Mutating a minibinder against ribonuclease VapC

The starting design was a helical minibinder of 78 residues, modelled with its second, third and fourth helices against ribonuclease VapC from Alphaproteobacteria.

Target sequence: MIAADTSAVLHFLHGFDGPSRPAVRQALRDERLVLPPLVLTELLSAPSPESDLDGLLAAAPLVPVIDGYWERAALNRRALAMRGLKARLADALIAQSCIDAGIPLISGDPDFRHFAAHCGLKLAQ

Starting binder sequence: MLSKEERRERFKKAYELASPEEREFLENLKEFYGDAALEIKYIKLKKVIDANPDPPSDLFKVLREQLAVVEALREKIK

The predicted pose of the binder on its target:
């Protein structure tokens, strides 16, 4: 199992050069790609709708929300904020899906490094 | 329309007849969709691919590759 954040998914869907495109493609091919639920929310709420979203959801299931998810995400975000580190709410919720499931995250967003350093997030290279 | 139990039995039969590579694919599917995963994946892929017959996008290339594997496994258990 491996997750992708919203930008990694969009880079794959739109064919943007970078390490996210082949990583997401390979995870899809291997039946290993899962989506944090917040990624679905961000994709659905975009002003320009993704024409491929139904295809993506046919290929990649959602990471389940388990008991205590919201509280753990809140505590991890607060812990980073208390260290003076940037921790957007959306990133905390995405990171927590991966932490709870024990799976790595495909992302090009450097802010996830803080969740990796202090909260137990695994980053995929 | 197959019942949940019929879907489970077809998954078991497909796994028994599968190659090592196909078994790995089925194990990953089972992790996502449970022990009825073969038919669940088939229905999901068929709906999306039939509704979008055209584009050679990277996503739909992957979806068609997955459908080919699922169809091959479903042929084995006919």
């Amino acid at each position: 199992m491996i997750a992708a954040d919203t930008s990694a998914v969009l880079h794959f869907l739109h064919g943007f050069d970078g390490p996210s495109r082949p990583a997401v493609r390979q995870a899809l091919r291997d039946e290993r790609l899962v989506l944090p639920p917040l990624v679905l929310t961000e994709l659905l709420s975009a002003p320009s709708p993704e024409s491929d979203l139904d295809g993506l959801l046919a290929a990649a299931p959602l990471v389940p929300v388990i008991d205590g998810y919201w509280e753990r995400a809140a505590l991890n975000r607060r812990a980073l904020a208390m260290r003076g580190l940037k921790a957007r709410l959306a990133d905390a919720l995405i990171a927590q899906s991966c932490i709870d499931a024990g799976i790595p995250l495909i992302s090009g967003d450097p802010d996830f490094r803080h969740f990796a350093a202090h909260c137990g997030l695994k980053l995929a290279q | 329309m197959l019942s949940k139990e019929e879907r489970r039995e077809r998954f078991k039969k497909a796994y028994e007849l599968a190659s090592p590579e196909e078994r790995e694919f089925l194990e990953n599917l089972k992790e996502f969709y449970g022990d009825a995963a073969l038919e669940i994946k088939y229905i999901k892929l068929k709906k999306v691919i039939d509704a979008n017959p055209d584009p050679p996008s990277d996503l739909f290339k992957v979806l068609r590759e997955q459908l080919a594997v699922v169809e091959a496994l479903r042929e084995k258990i006919k």

On binder helix 2, Phe25, Asn28 and Leu29 gathered around target Glu31. Helix 3 paired Lys41 with that glutamate and set Val48 against the target's Asp54 to Ala58 stretch. Helix 4 supplied the hydrophobic Leu59, Val62 and Leu63, while its Asp58 and Glu65 met target arginines. All structures and outcomes here were computed, and none was checked by experiment. Each mutant was compared with the parent sequence, meaning the best design up to that point.

Mutant 1. In p.Lys44Arg/p.Gln66Glu, the original helix 3 lysine had only grazed target Leu57 and Ala58, while the helix 4 glutamine had hydrogen-bonded to target Glu31 and the Leu28 backbone. The pair was predicted to be strongly affinity-reducing, and the binder could not be placed reliably. Glutamate would lose the glutamine's hydrogen-bond donor and might repel target Glu31, but neither mutation was tried alone.

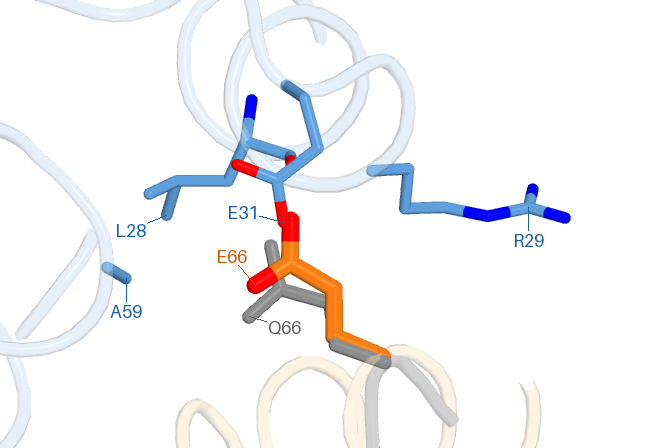
The p.Gln66Glu site, overlaid on the parent pose, with the old side chain in gray, the new in orange, and target Leu28, Arg29, Glu31 and Ala59 in blue. Here and below, any dashes link polar atoms that lie close in one sampled model; the text follows the consensus of the predictions, so the two can differ.

Mutant 2. The p.Leu63Asn mutation replaced a helix 4 leucine that had rested against target Gly55 and Ala59. With it in place, predicted engagement of the target was far worse than for the parent sequence. No dependable binding arrangement emerged. These small target residues probably suited a nonpolar cover better than an amide, which needs hydrogen-bond partners when buried.

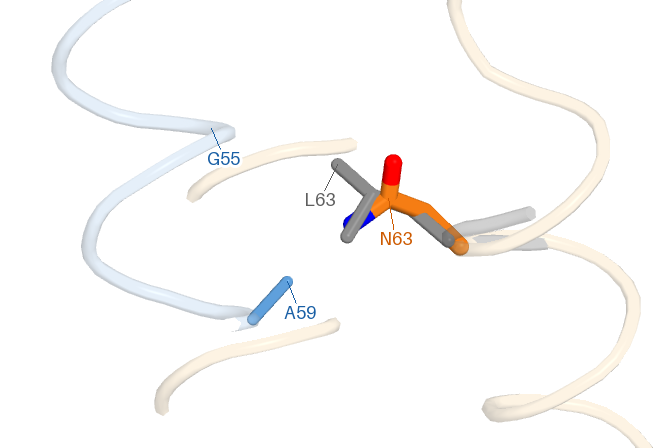
The p.Leu63Asn mutation, overlaid on the parent pose, beside target Gly55 and Ala59.

Mutant 3. With p.Gln66Lys, a positive charge replaced the amide that had bonded to target Glu31 and the Leu28 backbone. Its computed effect on binding was essentially nothing, and the parent sequence was retained. Lysine kept the backbone bond and formed a salt bridge with target Glu31. A hydrogen-bond donor seemed sufficient here, with the charge adding no clear benefit.

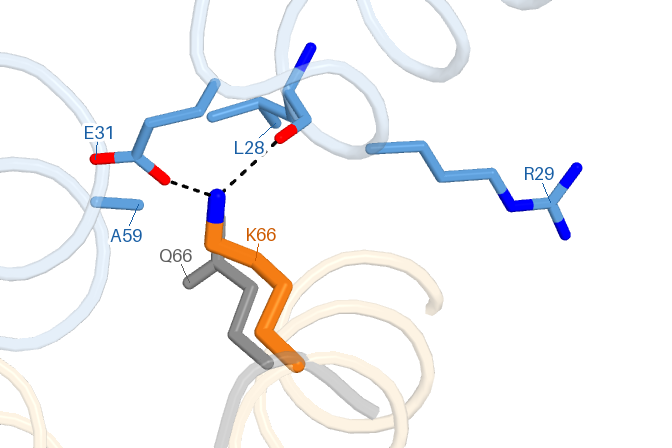
The p.Gln66Lys mutation with target Leu28, Arg29, Glu31 and Ala59.

Mutant 4. The p.Leu59Phe mutation altered a helix 4 leucine nestled among target Phe12, Leu13, Asp52, Gly55 and Leu56. This mutant was expected to bind far less avidly than the parent sequence, and its position on the target was uncertain. Both side chains are hydrophobic, so the likely problem was fitting a larger, rigid ring into that space.

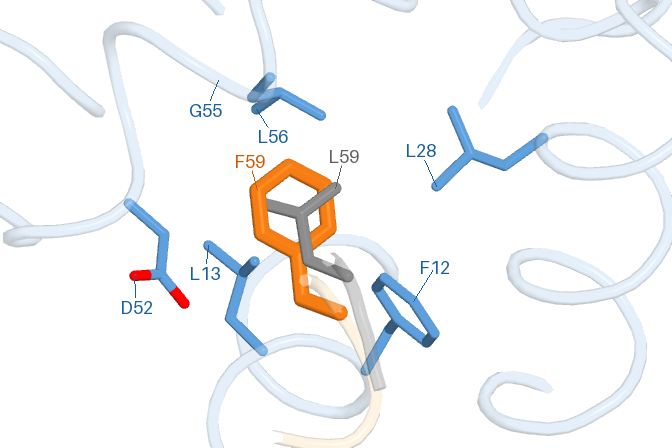
The p.Leu59Phe mutation among target Phe12, Leu13, Leu28, Asp52, Gly55 and Leu56.

Mutant 5. In p.Val48His, histidine replaced the helix 3 valine lying against target Asp54, Gly55 and Ala58. The change was modelled as affinity-reducing, with no trustworthy structure for the complex. Glycine and alanine let a neighbouring helix approach closely, which may have left little room for a bigger, more polar side chain.

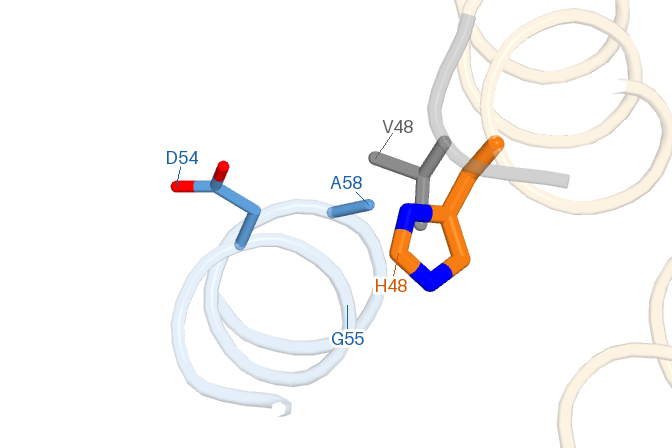
The p.Val48His mutation facing target Asp54, Gly55 and Ala58.

Mutant 6. The p.Tyr33Phe mutation removed the hydroxyl from a helix 2 tyrosine that had just brushed target Ala58 and Pro61. The target was predicted to be engaged less well than by the parent sequence, and no convincing placement was found. Such marginal contacts did not explain the loss.

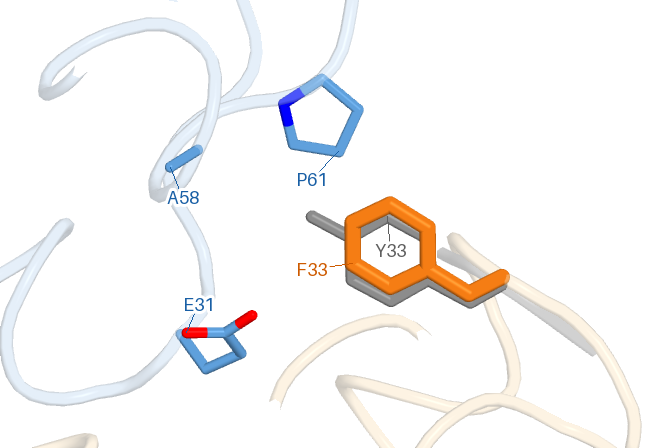
The p.Tyr33Phe mutation near target Glu31, Ala58 and Pro61.

Mutant 7. In p.Asp58Trp, tryptophan replaced a helix 4 aspartate that had touched target Phe12 and formed salt bridges with target Arg21 and Arg25. The computed effect was to reduce binding greatly relative to the parent sequence. The binder had no well-defined seat. Any packing the ring might offer apparently could not replace an acid paired with these arginines.

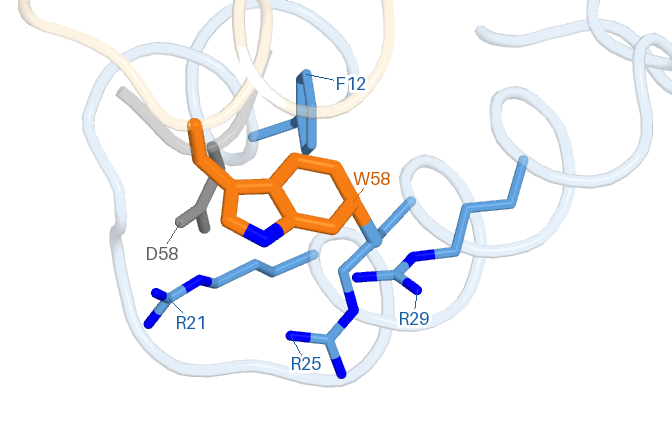
The p.Asp58Trp mutation with target Phe12, Arg21, Arg25 and Arg29.

Mutant 8. The p.Phe32Arg/p.Pro55Asn pair changed a helix 2 phenylalanine lying against target Met1, Val34 and Pro61, and a loop proline without lasting target contact. The mutant was expected to bind more avidly and became the parent sequence. Binder Arg32 lay against target Met1, Glu31 and Pro61, formed a salt bridge with that glutamate, and hydrogen-bonded to the target backbone at Glu31, Arg32, Leu33 and Ala59. Binder Asn55 hydrogen-bonded to target Asp52, which binder Phe60 now touched too. Meanwhile, binder Leu63 left target Ala59, and binder Glu24 approached the like-charged target Asp30. The new polar contacts plausibly outweighed these costs, though the credit could not be divided between the mutations.

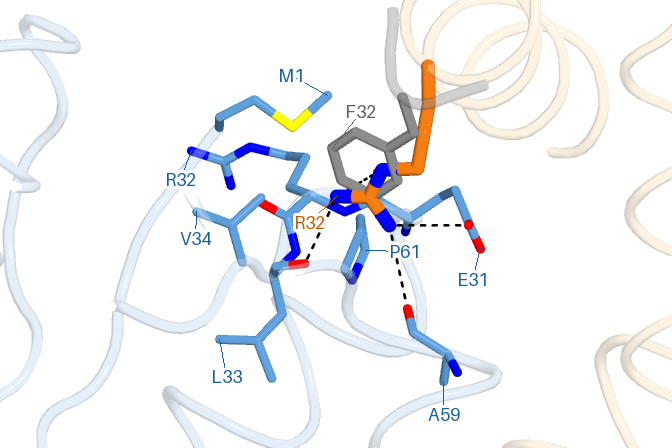
The p.Phe32Arg site with target Met1, Glu31, Arg32, Leu33, Val34, Ala59 and Pro61.

Mutant 9. The p.Arg32Asn mutation shortened the side chain that had reached target Glu31 and the nearby backbone. In the modelled complex it was about affinity-neutral, so arginine stayed. Asparagine still touched target Met1 and Pro61 and bonded to the Glu31 backbone, but lost the salt bridge and other backbone bonds. Those may have been dispensable, or offset as binder Leu63 regained target Ala59 and binder Glu24 withdrew from target Asp30.

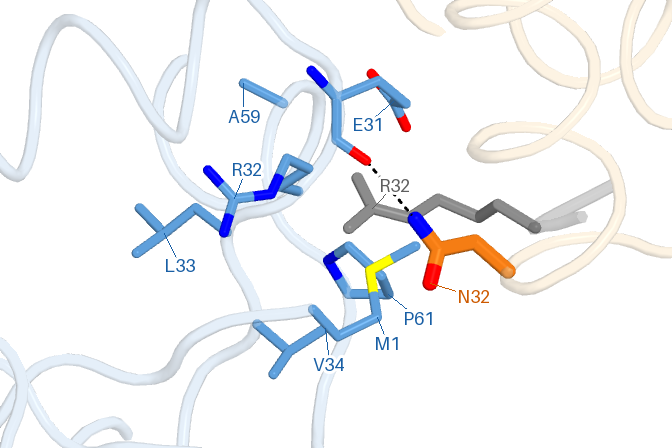
The p.Arg32Asn mutation with target Met1, Glu31, Arg32, Leu33, Val34, Ala59 and Pro61.

Mutant 10. In p.Asp58Phe/p.Glu65Val, two helix 4 acids became hydrophobic; the first had paired with target Arg21 and Arg25, the second with target Arg29. Predicted engagement was far worse than for the parent sequence, and the binding geometry was unresolved. Depriving the arginines of their partners was a likely cause, although each mutation's share was unknown.

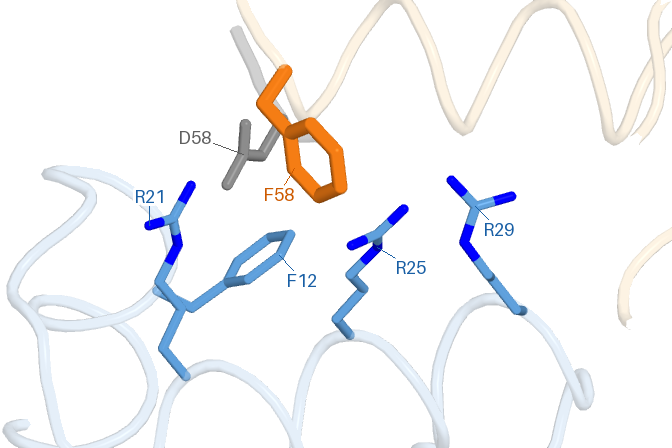
The p.Asp58Phe site beside target Phe12, Arg21, Arg25 and Arg29.

Mutant 11. The p.Asn28Asp mutation replaced a helix 2 amide that had hydrogen-bonded to the backbone of target Asp30 and touched target Glu31. Its modelled effect was to reduce binding relative to the parent sequence. Aspartate touched target Asp30 and formed a salt bridge with target Arg32, but the backbone bond disappeared, and binder Glu31 and Arg32 lost target Met1. A neutral donor probably suited this acidic spot better.

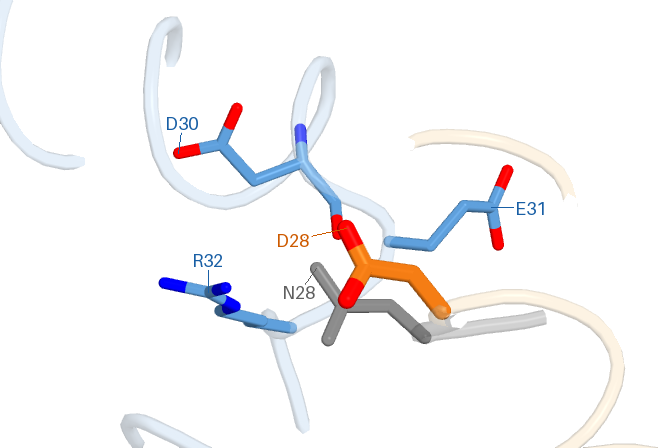
The p.Asn28Asp mutation with target Asp30, Glu31 and Arg32.

Mutant 12. In p.Leu29His, histidine replaced a helix 2 leucine that had leaned on target Glu31. The mutant was expected to bind less avidly than the parent sequence. Histidine made no persistent target contact and the binder shifted: its Phe25 lost target Glu31, its Asn28 lost the target Asp30 backbone, and its Leu17 met target Met1 and Pro61. Leucine may therefore have helped position its neighbours.

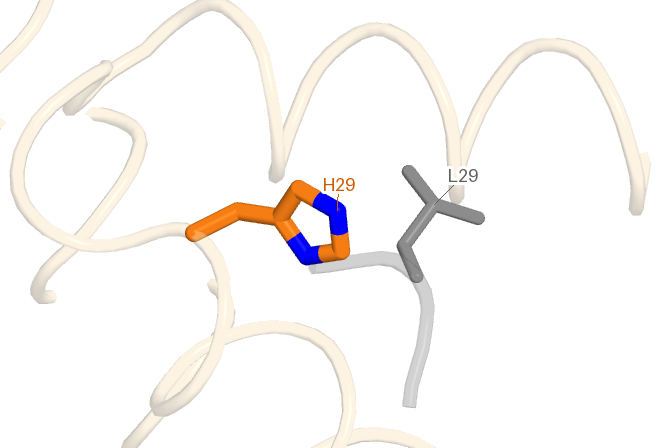
The p.Leu29His mutation, with the parent binder overlaid on the new pose and no target residue near enough to draw.

Mutant 13. The p.Asp58Val mutation put a small hydrophobic residue where aspartate had met target Phe12, Arg21 and Arg25. It was predicted to be strongly affinity-reducing, and no reliable complex emerged. Since valine fared as poorly as tryptophan, the missing charge was a better shared explanation than excess bulk.

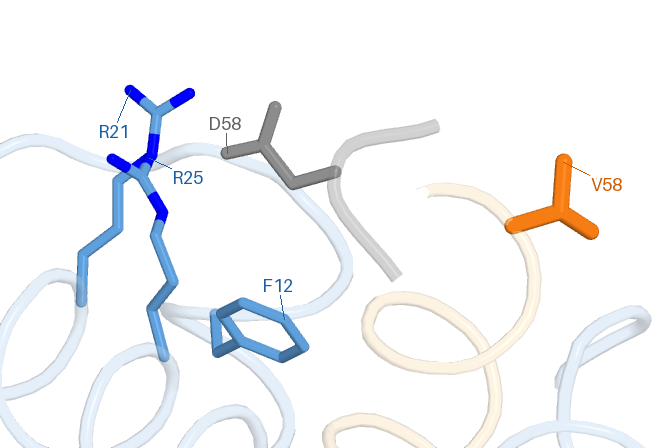
The p.Asp58Val mutation, overlaid on the parent pose, with target Phe12, Arg21 and Arg25.

Mutant 14. The p.Arg32Lys/p.Leu59Thr pair changed the arginine bonded around target Glu31 and the leucine seated by target Phe12, Leu13 and Leu56. Computed engagement fell far below that of the parent sequence, leaving the binder's placement uncertain. Because position 32 had tolerated asparagine, suspicion fell on the smaller, polar threonine, but lysine could not be cleared.

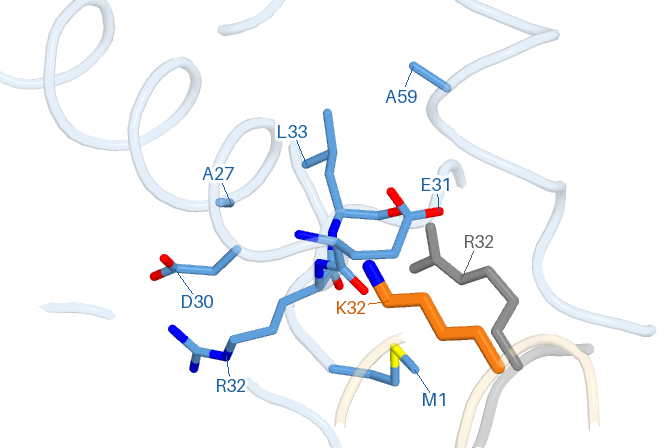
The p.Arg32Lys site, overlaid on the parent pose, with target Met1, Ala27, Asp30, Glu31, Arg32, Leu33 and Ala59.

Mutant 15. In p.Arg74Met, methionine replaced a helix 4 arginine that had no sustained contact with the target. The predicted effect was to improve binding, and this became the parent sequence. Methionine also stayed off the target, while binder Glu24 came against target Asp30 and binder Glu31 left target Met1. These contacts did not explain the gain, which may have arisen within the binder.

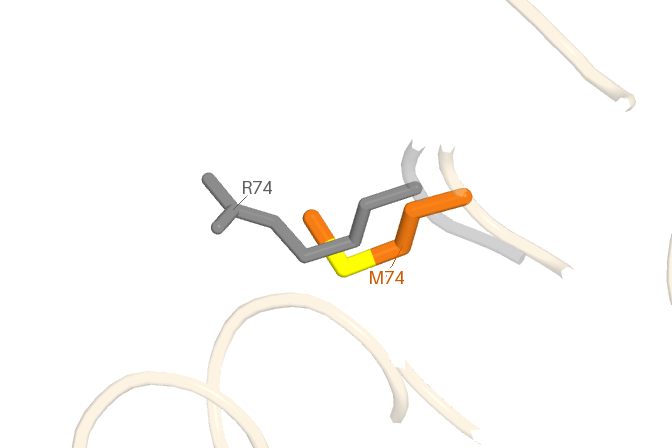
The p.Arg74Met mutation, with no target residue close enough to show.

Mutant 16. The p.Lys44Ala mutation trimmed the helix 3 lysine that had only skimmed target Ala58. The mutant was expected to bind far less avidly than the parent sequence. Alanine skimmed the same residue, binder Arg32 gained a backbone bond to target Arg32, and binder Glu24 lost its packing against target Asp30. So little movement did not account for the loss; longer-range attraction between lysine and the target's acids was one possibility.

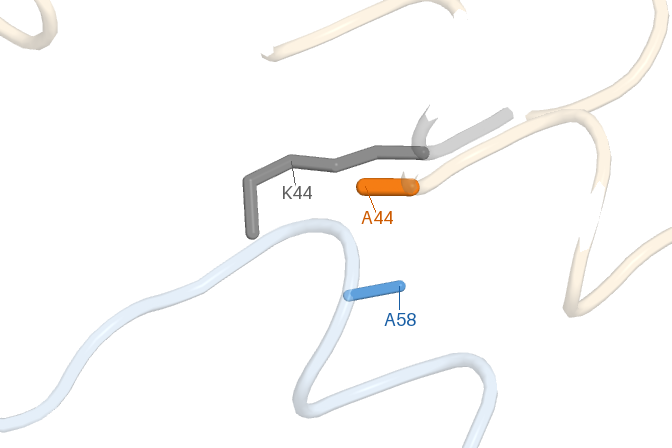
The p.Lys44Ala mutation beside target Ala58.

Mutant 17. The p.Arg32Phe/p.Asn55Ala pair replaced the side chains bonded around target Glu31 and to target Asp52, respectively. It was modelled as strongly affinity-reducing. Phenylalanine resumed its contacts with target Met1, Val34 and Pro61, while alanine found no regular partner. This supported the value of the polar contacts taken together, again without separating the two positions.

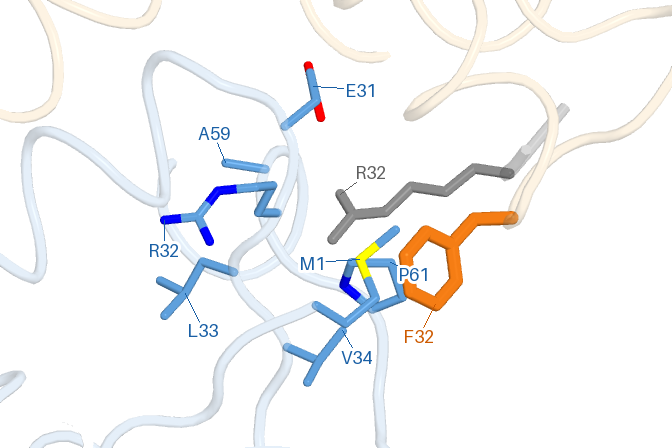
The p.Arg32Phe site with target Met1, Glu31, Arg32, Leu33, Val34, Ala59 and Pro61.

Mutant 18. The p.Leu73Phe mutation enlarged a helix 4 residue that had no lasting target contact. With it in place, the target was predicted to be engaged better than by the parent sequence, and the mutation was kept. Phenylalanine made no lasting target contact either, leaving the gain unexplained, although better packing within the binder was conceivable.

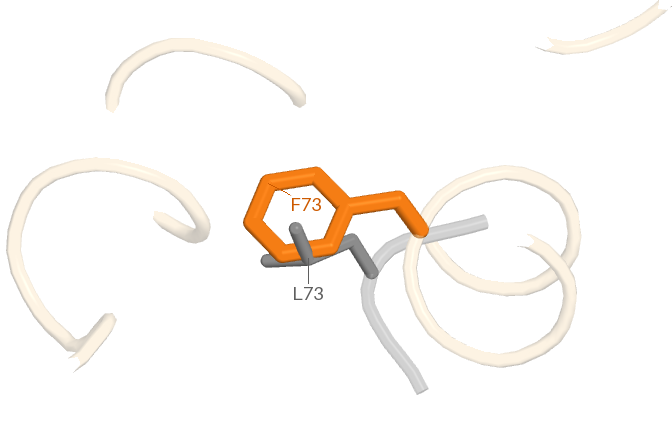
The p.Leu73Phe mutation, with no target residue close enough to show.

The best design overall carried p.Phe32Arg/p.Pro55Asn/p.Leu73Phe/p.Arg74Met. It was predicted to bind far better than the starting design, with a confidently modelled interface.

Final binder sequence: MLSKEERRERFKKAYELASPEEREFLENLKERYGDAALEIKYIKLKKVIDANPDNPSDLFKVLREQLAVVEAFMEKIK

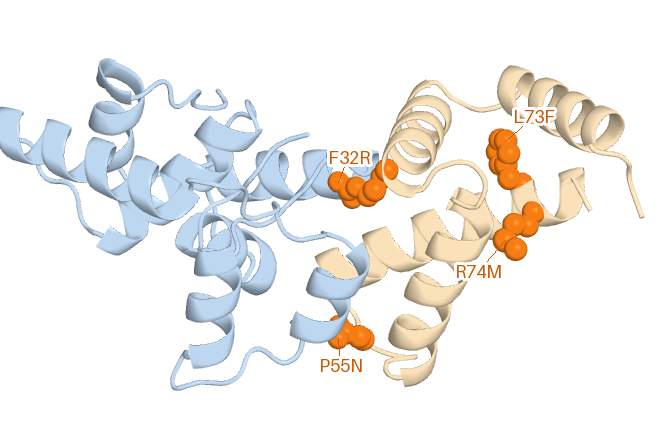
The whole final complex, with the target in pale blue, the binder in pale orange, and side chains that differ from the start as orange spheres.

For this target, the predictions favored a binder with closely fitted aliphatic residues: Leu59 by target Phe12, Leu13 and Leu56, and Val48 and Leu63 over target Gly55. Beside them, they favored an acid at binder position 58 for target Arg21 and Arg25; binder Glu65 paired with target Arg29 but was never changed alone. Around target Asp30 and Glu31, they favored binder Leu29 and hydrogen-bond donors able to reach the target backbone: asparagine at 28, arginine or asparagine at 32, and glutamine or lysine at 66. Binder Asn55, facing target Asp52, was favored jointly with the change at 32. Binder Tyr33, Lys44, Phe73 and Met74 were also preferred despite little or no target contact.

The predictions argued against rings at binder positions 29, 48 and 59, asparagine at 63, hydrophobic residues at 58, and an acid at 28 or, less certainly, 66. A new salt bridge did not by itself ensure better predicted binding, and a residue that scarcely met the target was not necessarily safe to change.